# Reshaping an antibody interface against ZapA

A single tyrosine is the only aromatic residue in the site considered here, on the cell division protein ZapA from a Spirochaetales bacterium. It lies on a helix rich in charged side chains, beside a stretch of strand and loop. The binder is an antibody Fv. All structures and changes in binding come from computation, and none has been measured experimentally.

Target sequence: MASQLLSVQLLGVSFTLKSDENLDYLKEVVAYYQKKIEETNRSLANGDALKTALLAGILLADELLKEREKVSLSRPEAEEAERITRSLIERIDSILA

Starting antibody: VH: EVQLVQSGPELKKPGASVKVSCKASGYSFTVSNINWVRQAPGQGLEWMGWIDPDIPEPTYADDFKGRFVFSLDTSVSTAYLQISSLKAEDTAVYYCEREAQEGNWGQGTLVTVSS VL: DIQVTQSPSSLSASVGDRVTITCITSTDVNSPLNWYQQKPGKVPKLLISGASTLQPGVPSRFSGSGSGTDFTLTISSLQPEDVATYYCLQYKHMPDTFGQGTKVEIK

Co-folded model of the target and the binder:
């Protein structure tokens, strides 16, 4: 019933998450996203905060779609999502190189 | 409460091997990397590398490629540092640390290498 | 490899003094830079993450600033319990790199 508040700082941006979720769960979600941000930031030569956050989000979307494929998506939809994800990763890699 | 509990001190001879353990509790083991940090007696902190429990492929700083091996067992939320062919200069405290922004450190494991 | 230079390597100051420690990197780090405190015989403690984020439970007399290549840890009013060695860590460029440390003592 009571909302939980979690103060977050990511890429120099401070904000508060308000959620009905368990506080320990929210901390784990934020920690996992921080891990993706740091992975992304290490691979960018001169990435700014916005570009880093967007690329980290794309990596998370990739993970999500692959996990959904394991749970039994329709075959044509799964193939299309994977193809799109691979194409985006290739373009991002060529831009970032 | 997040805790990283390391195995106890080790006294070894040159040429032996050692395996230091780091058991994590209080969080989901796969959400954060585990860093390894060395501190020789009277010296500063030295970053050794990390292992990603989600994709268990280790990354090593150049000075630690070779005799130093990071591994993990996710079924018991434990990371390991193995050092082979021990040398006297390997004498140090070895720390595990949950990825920098979380600030969780193990208590350290003293490895002493002496003839 | 990126070089991380802390200065000074040691300092001695009086209780109540403003203390400033700097960390300069050879390549742009932006904000992935942490500050740690290590008291004698203790494990390191994270004080500041991401150049400027004060960790929970850390006294407000500690602050971090800087971006790019020049970073500063400030203790606004030195206390006896602040006697320690302080380290910065950059984690933008592999390999992650600690500064050599700054030993802080009371006069």
């Amino acid at each position: 019933m009571a909302s939980q508040l979690l103060s977050v700082q990511l890429l120099g941006v401070s904000f508060t998450l308000k959620s009905d979720e368990n506080l320990d769960y929210l901390k784990e979600v934020v920690a996992y996203y921080q891990k993706k941000i740091e992975e992304t930031n290490r691979s960018l030569a001169n990435g700014d905060a916005l570009k880093t956050a967007l690329l980290a989000g794309i990596l998370l979307a990739d993970e999500l779609l692959k996990e959904r494929e394991k749970v039994s998506l329709s075959r044509p939809e799964a193939e299309e999502a994977e193809r799109i994800t691979r194409s985006l990763i290739e373009r991002i890699d060529s831009i970032l190189a | 409460e997040v805790q990283l509990v390391q195995s106890g001190p080790e006294l070894k001879k040159p040429g032996a091997s050692v395996k230091v353990s780091c058991k994590a509790s209080g969080y989901s083991f796969t959400v954060s990397n585990i860093n390894w940090v060395r501190q020789a007696p009277g010296q500063g902190l030295e970053w050794m590398g990390w292992i990603d429990p989600d994709i268990p492929e280790p990354t090593y700083a150049d000075d630690f490629k070779g005799r130093f091996v990071f591994s993990l067992d996710t079924s018991v939320s434990t990371a390991y540092l193995q050092i082979s062919s021990l040398k006297a200069e390997d004498t140090a405290v070895y720390y595990c640390e949950r990825e920098a922004q979380e600030g969780n450190w193990g208590q350290g494991t003293l490895v002493t290498v002496s003839s | 490899d990126i070089q991380v230079t802390q200065s000074p390597s040691s300092l001695s100051a009086s209780v109540g003094d403003r203390v400033t420690i700097t960390c300069i990197t050879s390549t742009d780090v932006n904000s992935p830079l942490n500050w740690y405190q290590q008291k004698p015989g203790k494990v390191p403690k994270l004080l500041i993450s991401g150049a400027s984020t004060l960790q929970p439970g850390v006294p407000s007399r500690f602050s971090g600033s800087g971006s790019g290549t020049d970073f500063t840890l400030t203790i606004s009013s030195l206390q006896p319990e602040d006697v320690a060695t302080y380290y910065c860590l950059q984690y933008k460029h592999m390999p992650d790199t600690f500064g050599q440390g700054t030993k802080v003592e009371i006069k």

Antibody residues are labelled HC (heavy chain) or LC (light chain), and unlabelled residues belong to ZapA. Numbering runs sequentially along each chain. Each step is compared with the parent sequence, the best design up to that point.

## Step 1: HC N33R and HC D54E

HC N33 in CDR-H1 grazes K35, while HC D54 in CDR-H2 lightly touches Y32 and K35. Lengthening both side chains is predicted to be very damaging. The variant cannot be placed reliably on the target, so there are no contacts to explain the loss.

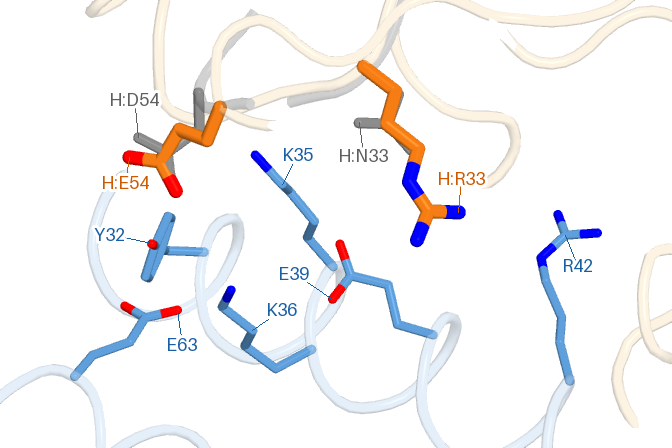
HC N33R and HC D54E, overlaid on the parent's pose near Y32, K35 and E39, with old side chains gray, new ones orange and target residues blue. Dashes in these pictures mark polar contacts in a single prediction; the text counts only contacts that most of the models share.

## Step 2: HC V31F and HC D54L

HC V31 in CDR-H1 rests against Y32, which HC D54 only brushes. With larger hydrophobic residues at both positions, computed binding falls sharply and no dependable pose emerges. Crowding near Y32 or loss of the acid near K35 could be responsible.

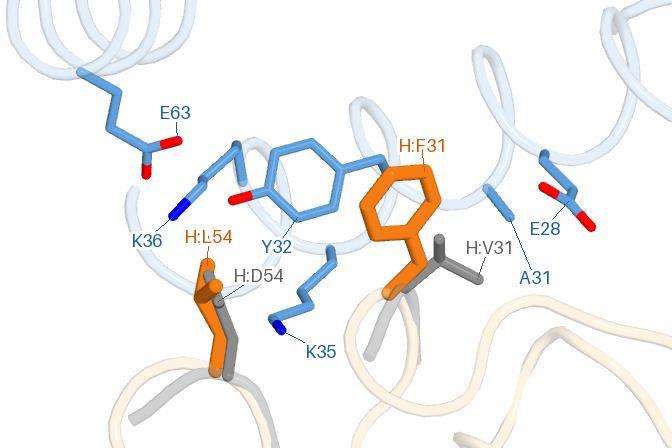
HC V31F and HC D54L, overlaid on the parent's pose near Y32 and K35.

## Step 3: HC S28R and HC N33R

In CDR-H1, HC S28 makes a backbone hydrogen bond to E28, and HC N33 has only its slight contact with K35. The double substitution scores above the parent and replaces it.

HC R28 lies against E28 and forms a salt bridge with it. HC R33 runs alongside K35 and pairs with E39. Long, positive side chains plausibly suit these helix glutamates, although their contributions cannot be separated. The result also shows that HC N33R, present in step 1, is not damaging in every setting.

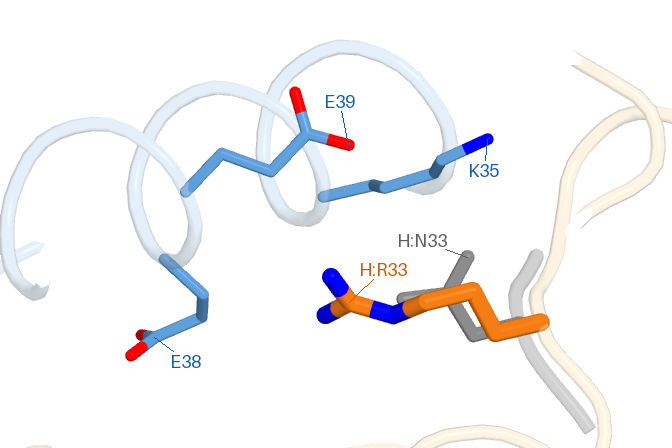
HC N33R with K35, E38 and E39.

## Step 4: HC D54F, LC T53S and LC K92F

HC D54 now hydrogen-bonds to Y32 and forms a salt bridge with K35. LC T53 in CDR-L2 contacts Q9, and LC K92 in CDR-L3 hydrogen-bonds to the backbone of N41 and L44. Predicted affinity decreases greatly, leaving the pose uncertain. Phenylalanine cannot reproduce either charged side chain's polar bonds, which may account for this.

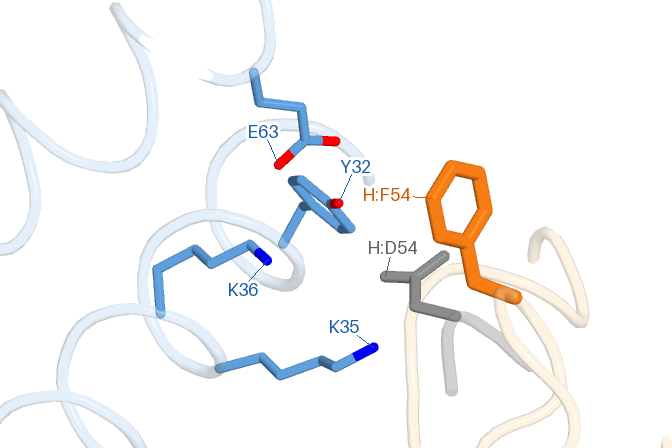
HC D54F, overlaid on the parent's pose near Y32 and K35.

## Step 5: HC D54E and HC Q101N

The acid that engages Y32 and K35 is lengthened, and HC Q101, which lies against Q34 from CDR-H3, is shortened. Both substitutions conserve chemistry, yet the variant scores far below the parent. Without a trustworthy pose, the cause is unresolved.

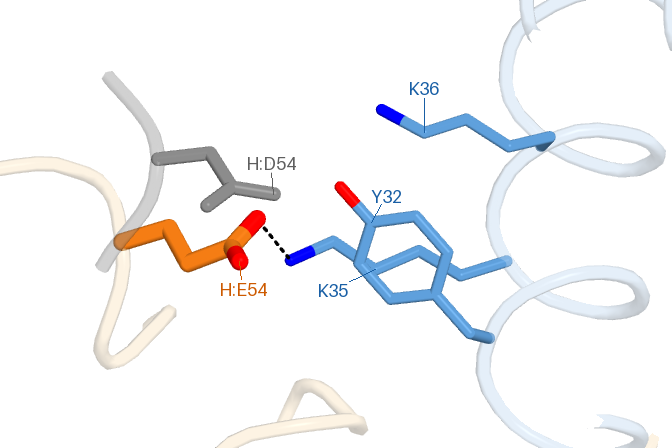
HC D54E with Y32, K35 and K36.

## Step 6: HC W50D, HC D54E and HC A100S

HC W50 in CDR-H2 packs against R42, HC D54 engages Y32 and K35, and HC A100 in CDR-H3 has no consistent target contact. The combination is predicted to be tolerated, scoring about level with the parent, which is retained.

Neither HC D50 nor HC S100 makes a lasting contact. HC E54 keeps the aspartate's partners and adds a salt bridge to K36, but also approaches the like-charged E63. Gains and losses may cancel. Glutamate can evidently be accommodated here, despite steps 1 and 5.

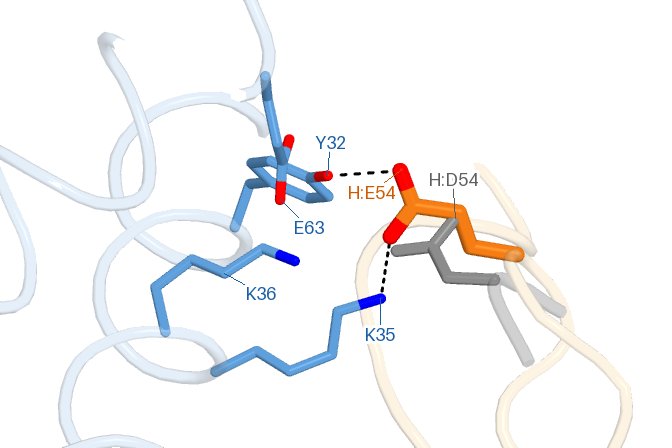
HC D54E with Y32, K35, K36 and E63.

## Step 7: HC W50D, HC A100S and LC P32L

The substitutions at HC W50, beside R42, and the noncontacting HC A100 recur, now with one at LC P32, a CDR-L1 residue that grazes N41. Predicted affinity increases markedly, and all three are carried into the new parent sequence.

The pose shifts. LC L32 settles against L11, HC D50 forms a salt bridge with R42, and HC S100 brushes Q34. HC R33 exchanges its E39 salt bridge for a hydrogen bond to the K35 backbone. Covering a hydrophobic loop residue while pairing an arginine is a likely source of the gain. Comparison with step 6 points toward the leucine but does not isolate it, because HC position 54 also differs.

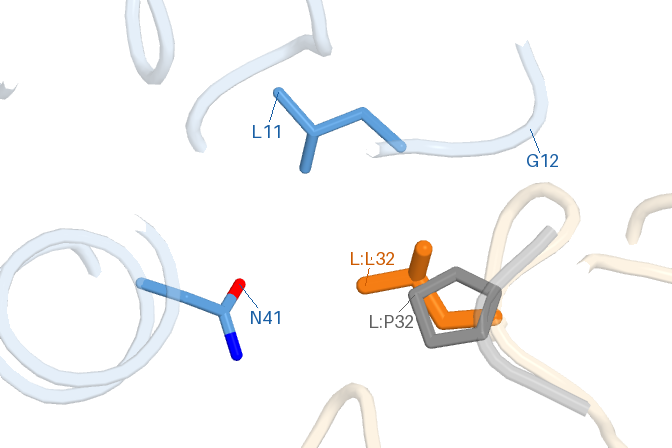
LC P32L with L11, G12 and N41, the earlier binder overlaid on the new pose.

## Step 8: LC S31R, LC S49T and LC G50L

LC S31 in CDR-L1 lightly touches G12, framework residue LC S49 hydrogen-bonds to Q9, and LC G50 in CDR-L2 skirts both. Computed binding goes down steeply. In a shifted pose, LC L50 reaches L11, but LC R31 and LC T49 have no stable partners. Small residues may fit better along this strand and loop.

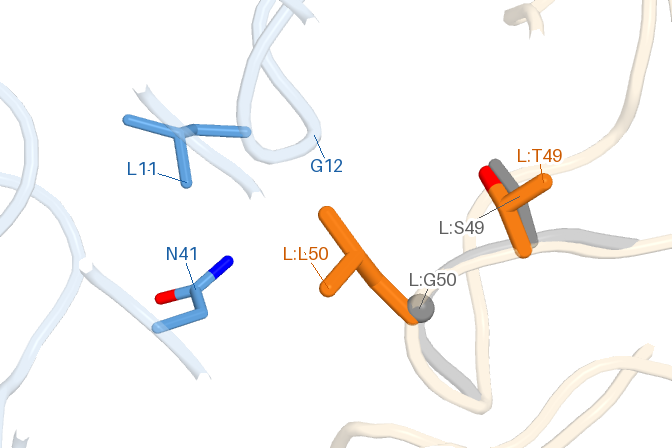
LC G50L and LC S49T with L11, G12 and N41, the earlier binder overlaid on the new pose.

## Step 9: HC Y27N and LC L32Y

HC Y27 in CDR-H1 makes marginal contact with E28, and LC L32 covers L11. This pair scores far below the parent and yields no reliable complex. Either a disturbed CDR-H1 or extra bulk near L11 might be the cause.

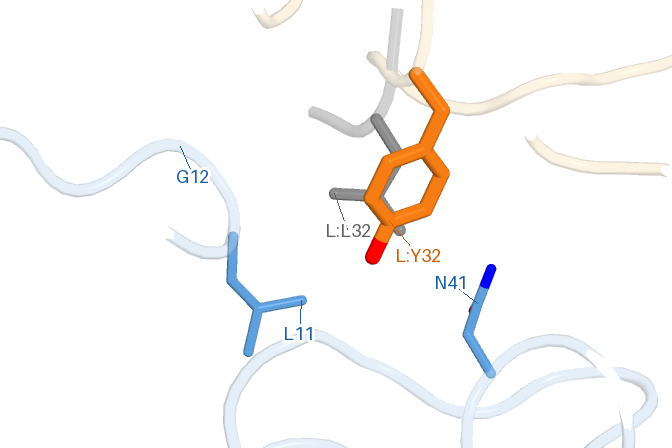
LC L32Y with L11, G12 and N41.

## Step 10: HC V31Y and LC L32F

HC V31 sits against A31 and Y32, and LC L32 against L11. Predicted affinity decreases when both become aromatic. HC Y31 contacts E28 and Y32 but leaves A31, while LC F32 still meets L11. The rings may fit these surfaces less closely than branched aliphatic side chains do.

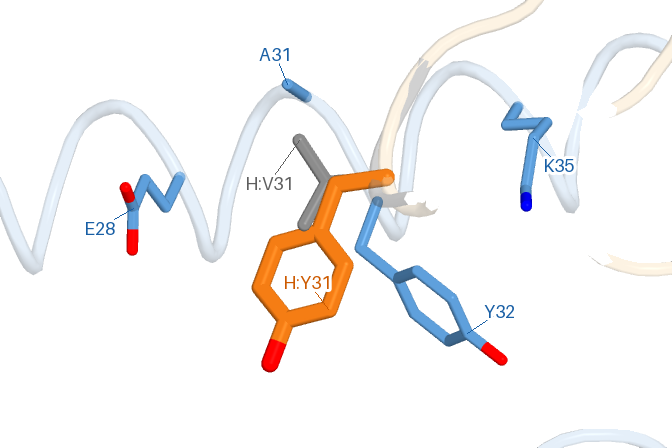
HC V31Y with E28, A31, Y32 and K35.

## Step 11: HC E102W, LC Y91L and LC M94I

HC E102 in CDR-H3 forms a salt bridge with K27. In CDR-L3, LC Y91 makes a backbone hydrogen bond to N41 and LC M94 lies against R42. The set is predicted to be strongly damaging.

HC W102 packs against L6, V8, K27 and V30, and LC I94 stays on R42. However, the K27 salt bridge, the LC Y91 bond and the contact between LC L32 and L11 disappear. The added hydrophobic surface apparently does not compensate.

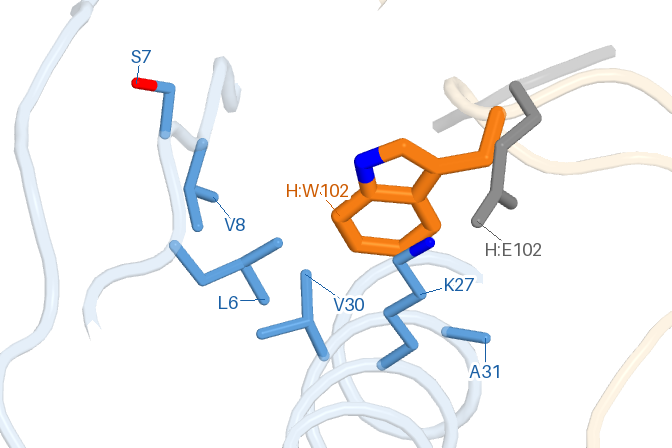
HC E102W with L6, V8, K27 and V30.

## Step 12: HC R28S, HC R33N and LC M94L

HC R28 pairs with E28, HC R33 bonds to the K35 backbone and lies along K35 and E38, and LC M94 contacts R42. Reverting the arginines while introducing leucine sends computed binding far down.

LC L94 still meets R42, but HC S28 keeps only a backbone bond and HC N33 scarcely reaches K35. The HC D50 salt bridge is also lost. Together with step 3, this supports a role for the arginine pair.

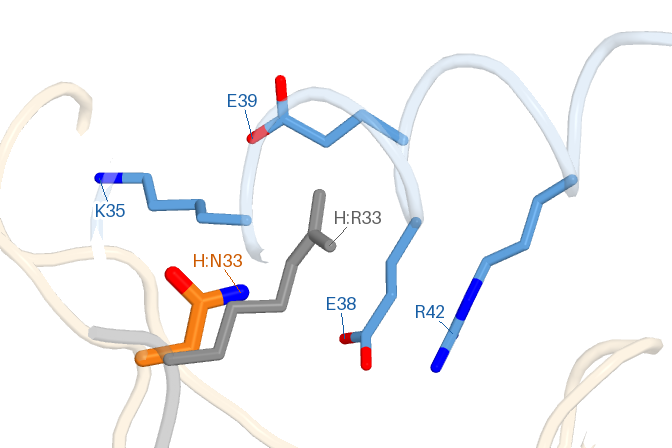
HC R33N with K35, E38, E39 and R42.

## Step 13: HC Y27H and HC S32W

Both CDR-H1 residues are peripheral, with HC Y27 brushing E28 and HC S32 brushing A31 and K35. The variant scores far below the parent. HC H27 grazes D24 and HC W32 presses against K27, E28 and A31, while HC R28, HC T30 and HC R33 lose hydrogen bonds involving backbone atoms. The large ring may displace the loop.

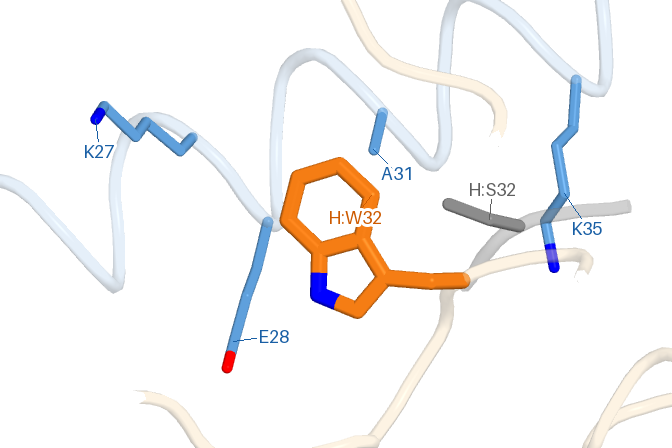
HC S32W with K27, E28, A31 and K35.

## Step 14: HC R98S, LC S49K and LC Y91F

HC R98 in CDR-H3 just reaches A31, LC S49 bonds to Q9, and LC Y91 bonds through its backbone to N41. Predicted affinity drops heavily, and no convincing pose remains to show why. As in step 8, LC S49 is enlarged, but again alongside other substitutions.

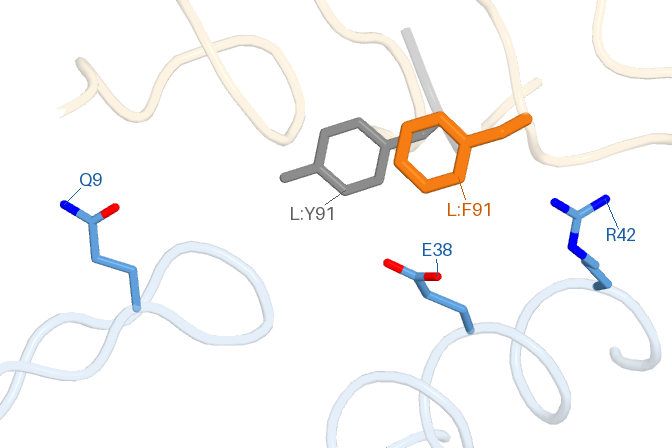
LC Y91F with Q9, E38 and R42.

## Step 15: HC Q101N, LC L32P and LC M94L

In the current parent, HC Q101 spans strand and helix, contacting V8 and V30 and hydrogen-bonding to Q34 and the Q9 backbone. LC L32 covers L11, and LC M94 meets R42. These substitutions are predicted to be highly damaging.

HC N101 retains bonds to Q9 and Q34 but misses both valines, and LC P32 leaves L11. LC L94 stays on R42. Lost hydrophobic contact is a likely explanation.

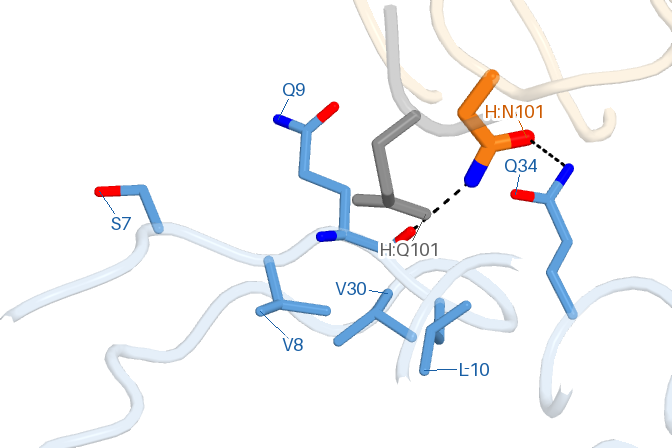
HC Q101N with V8, Q9, V30 and Q34.

## Step 16: HC R33K and LC L32Y

HC R33 engages K35 and E38, while LC L32 rests on L11. Computed binding goes down substantially. LC Y32 contacts L11 and N41, and HC K33 remains beside K35 but loses the backbone bond and E38. Positive charge alone may not replace arginine's reach and hydrogen bonding, though the tyrosine could also be responsible.

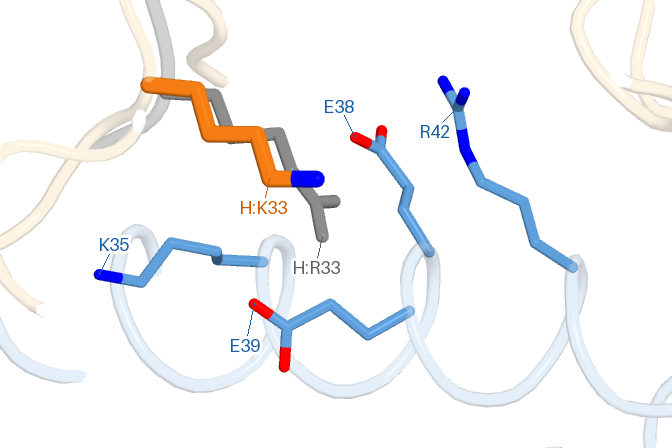
HC R33K with K35, E38, E39 and R42.

## Step 17: HC V31E and LC K92L

HC V31 packs against A31 and Y32, and LC K92 hydrogen-bonds to N41 and the G47 backbone. The variant scores far below the parent, with its placement undetermined. Both substitutions plausibly mismatch their surroundings, putting charge on a nonpolar patch and a hydrocarbon among polar groups.

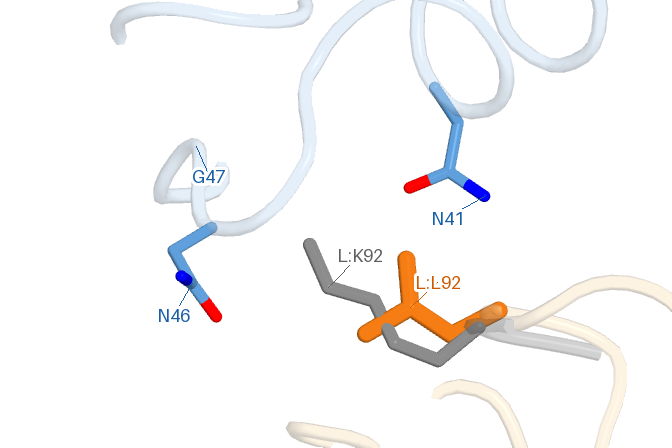
LC K92L, overlaid on the parent's pose near N41, N46 and G47.

## Step 18: HC S100G, HC Q101E and LC K92R

HC S100 brushes Q34, HC Q101 links strand and helix, and LC K92 bonds to N41 and G47. Predicted affinity decreases sharply.

HC G100 makes no regular contact, HC E101 only rests against Q34, and LC R92 bonds instead to the backbone of L44 and A45. Glutamate lacks glutamine's side-chain hydrogen-bond donor, which may explain the loss of that position's network.

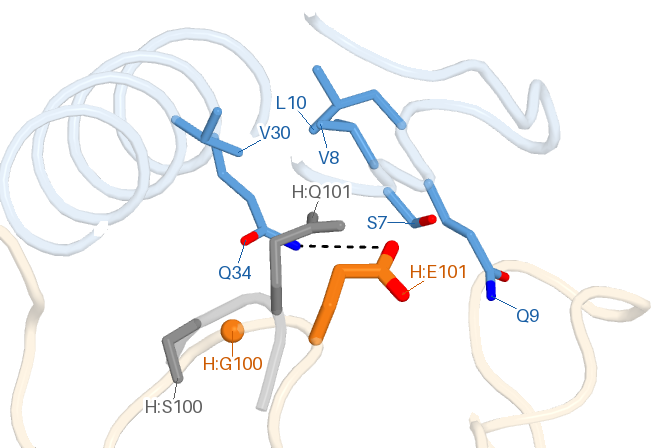
HC Q101E and HC S100G with V8, Q9, V30 and Q34.

## The resulting design

The best design is that of step 7, carrying HC S28R, HC N33R, HC W50D, HC A100S and LC P32L. It scores far above the starting antibody, and its interface is predicted with confidence.

Final antibody: VH: EVQLVQSGPELKKPGASVKVSCKASGYRFTVSRINWVRQAPGQGLEWMGDIDPDIPEPTYADDFKGRFVFSLDTSVSTAYLQISSLKAEDTAVYYCERESQEGNWGQGTLVTVSS VL: DIQVTQSPSSLSASVGDRVTITCITSTDVNSLLNWYQQKPGKVPKLLISGASTLQPGVPSRFSGSGSGTDFTLTISSLQPEDVATYYCLQYKHMPDTFGQGTKVEIK

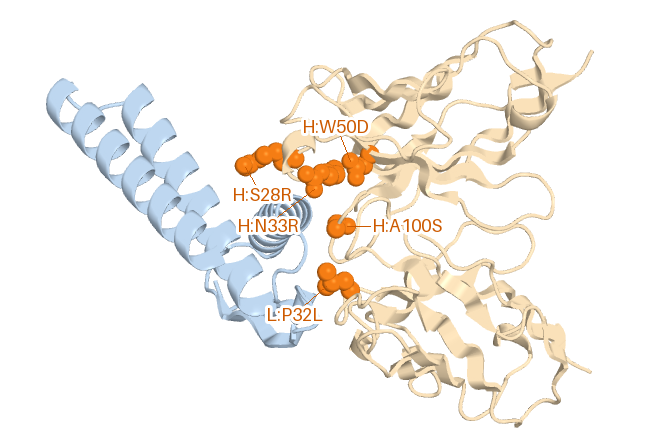
The final complex, with the target pale blue, the binder pale orange and side chains that differ from the start as orange spheres.

## What ZapA asks of a binder

Along the helix, the predictions favor complementary charges and long side chains: HC R28 at E28, HC R33 along K35 and E38, HC D50 at R42, HC D52 and HC D54 at K35, and HC E102 at K27. They favor compact aliphatic residues on the nonpolar patches, with HC V31 on A31 and Y32 and LC L32 on L11. HC Q101 bridges strand and helix, while LC S49 and LC K92 supply hydrogen bonds to Q9 and N41.

The predictions disfavor designs with aromatic residues at HC 31, HC 32 or LC 32, hydrophobic replacements for HC D54 or LC K92, added bulk around LC S49, or even close analogues of HC Q101. Because every step combines substitutions, these preferences are inferences about single positions.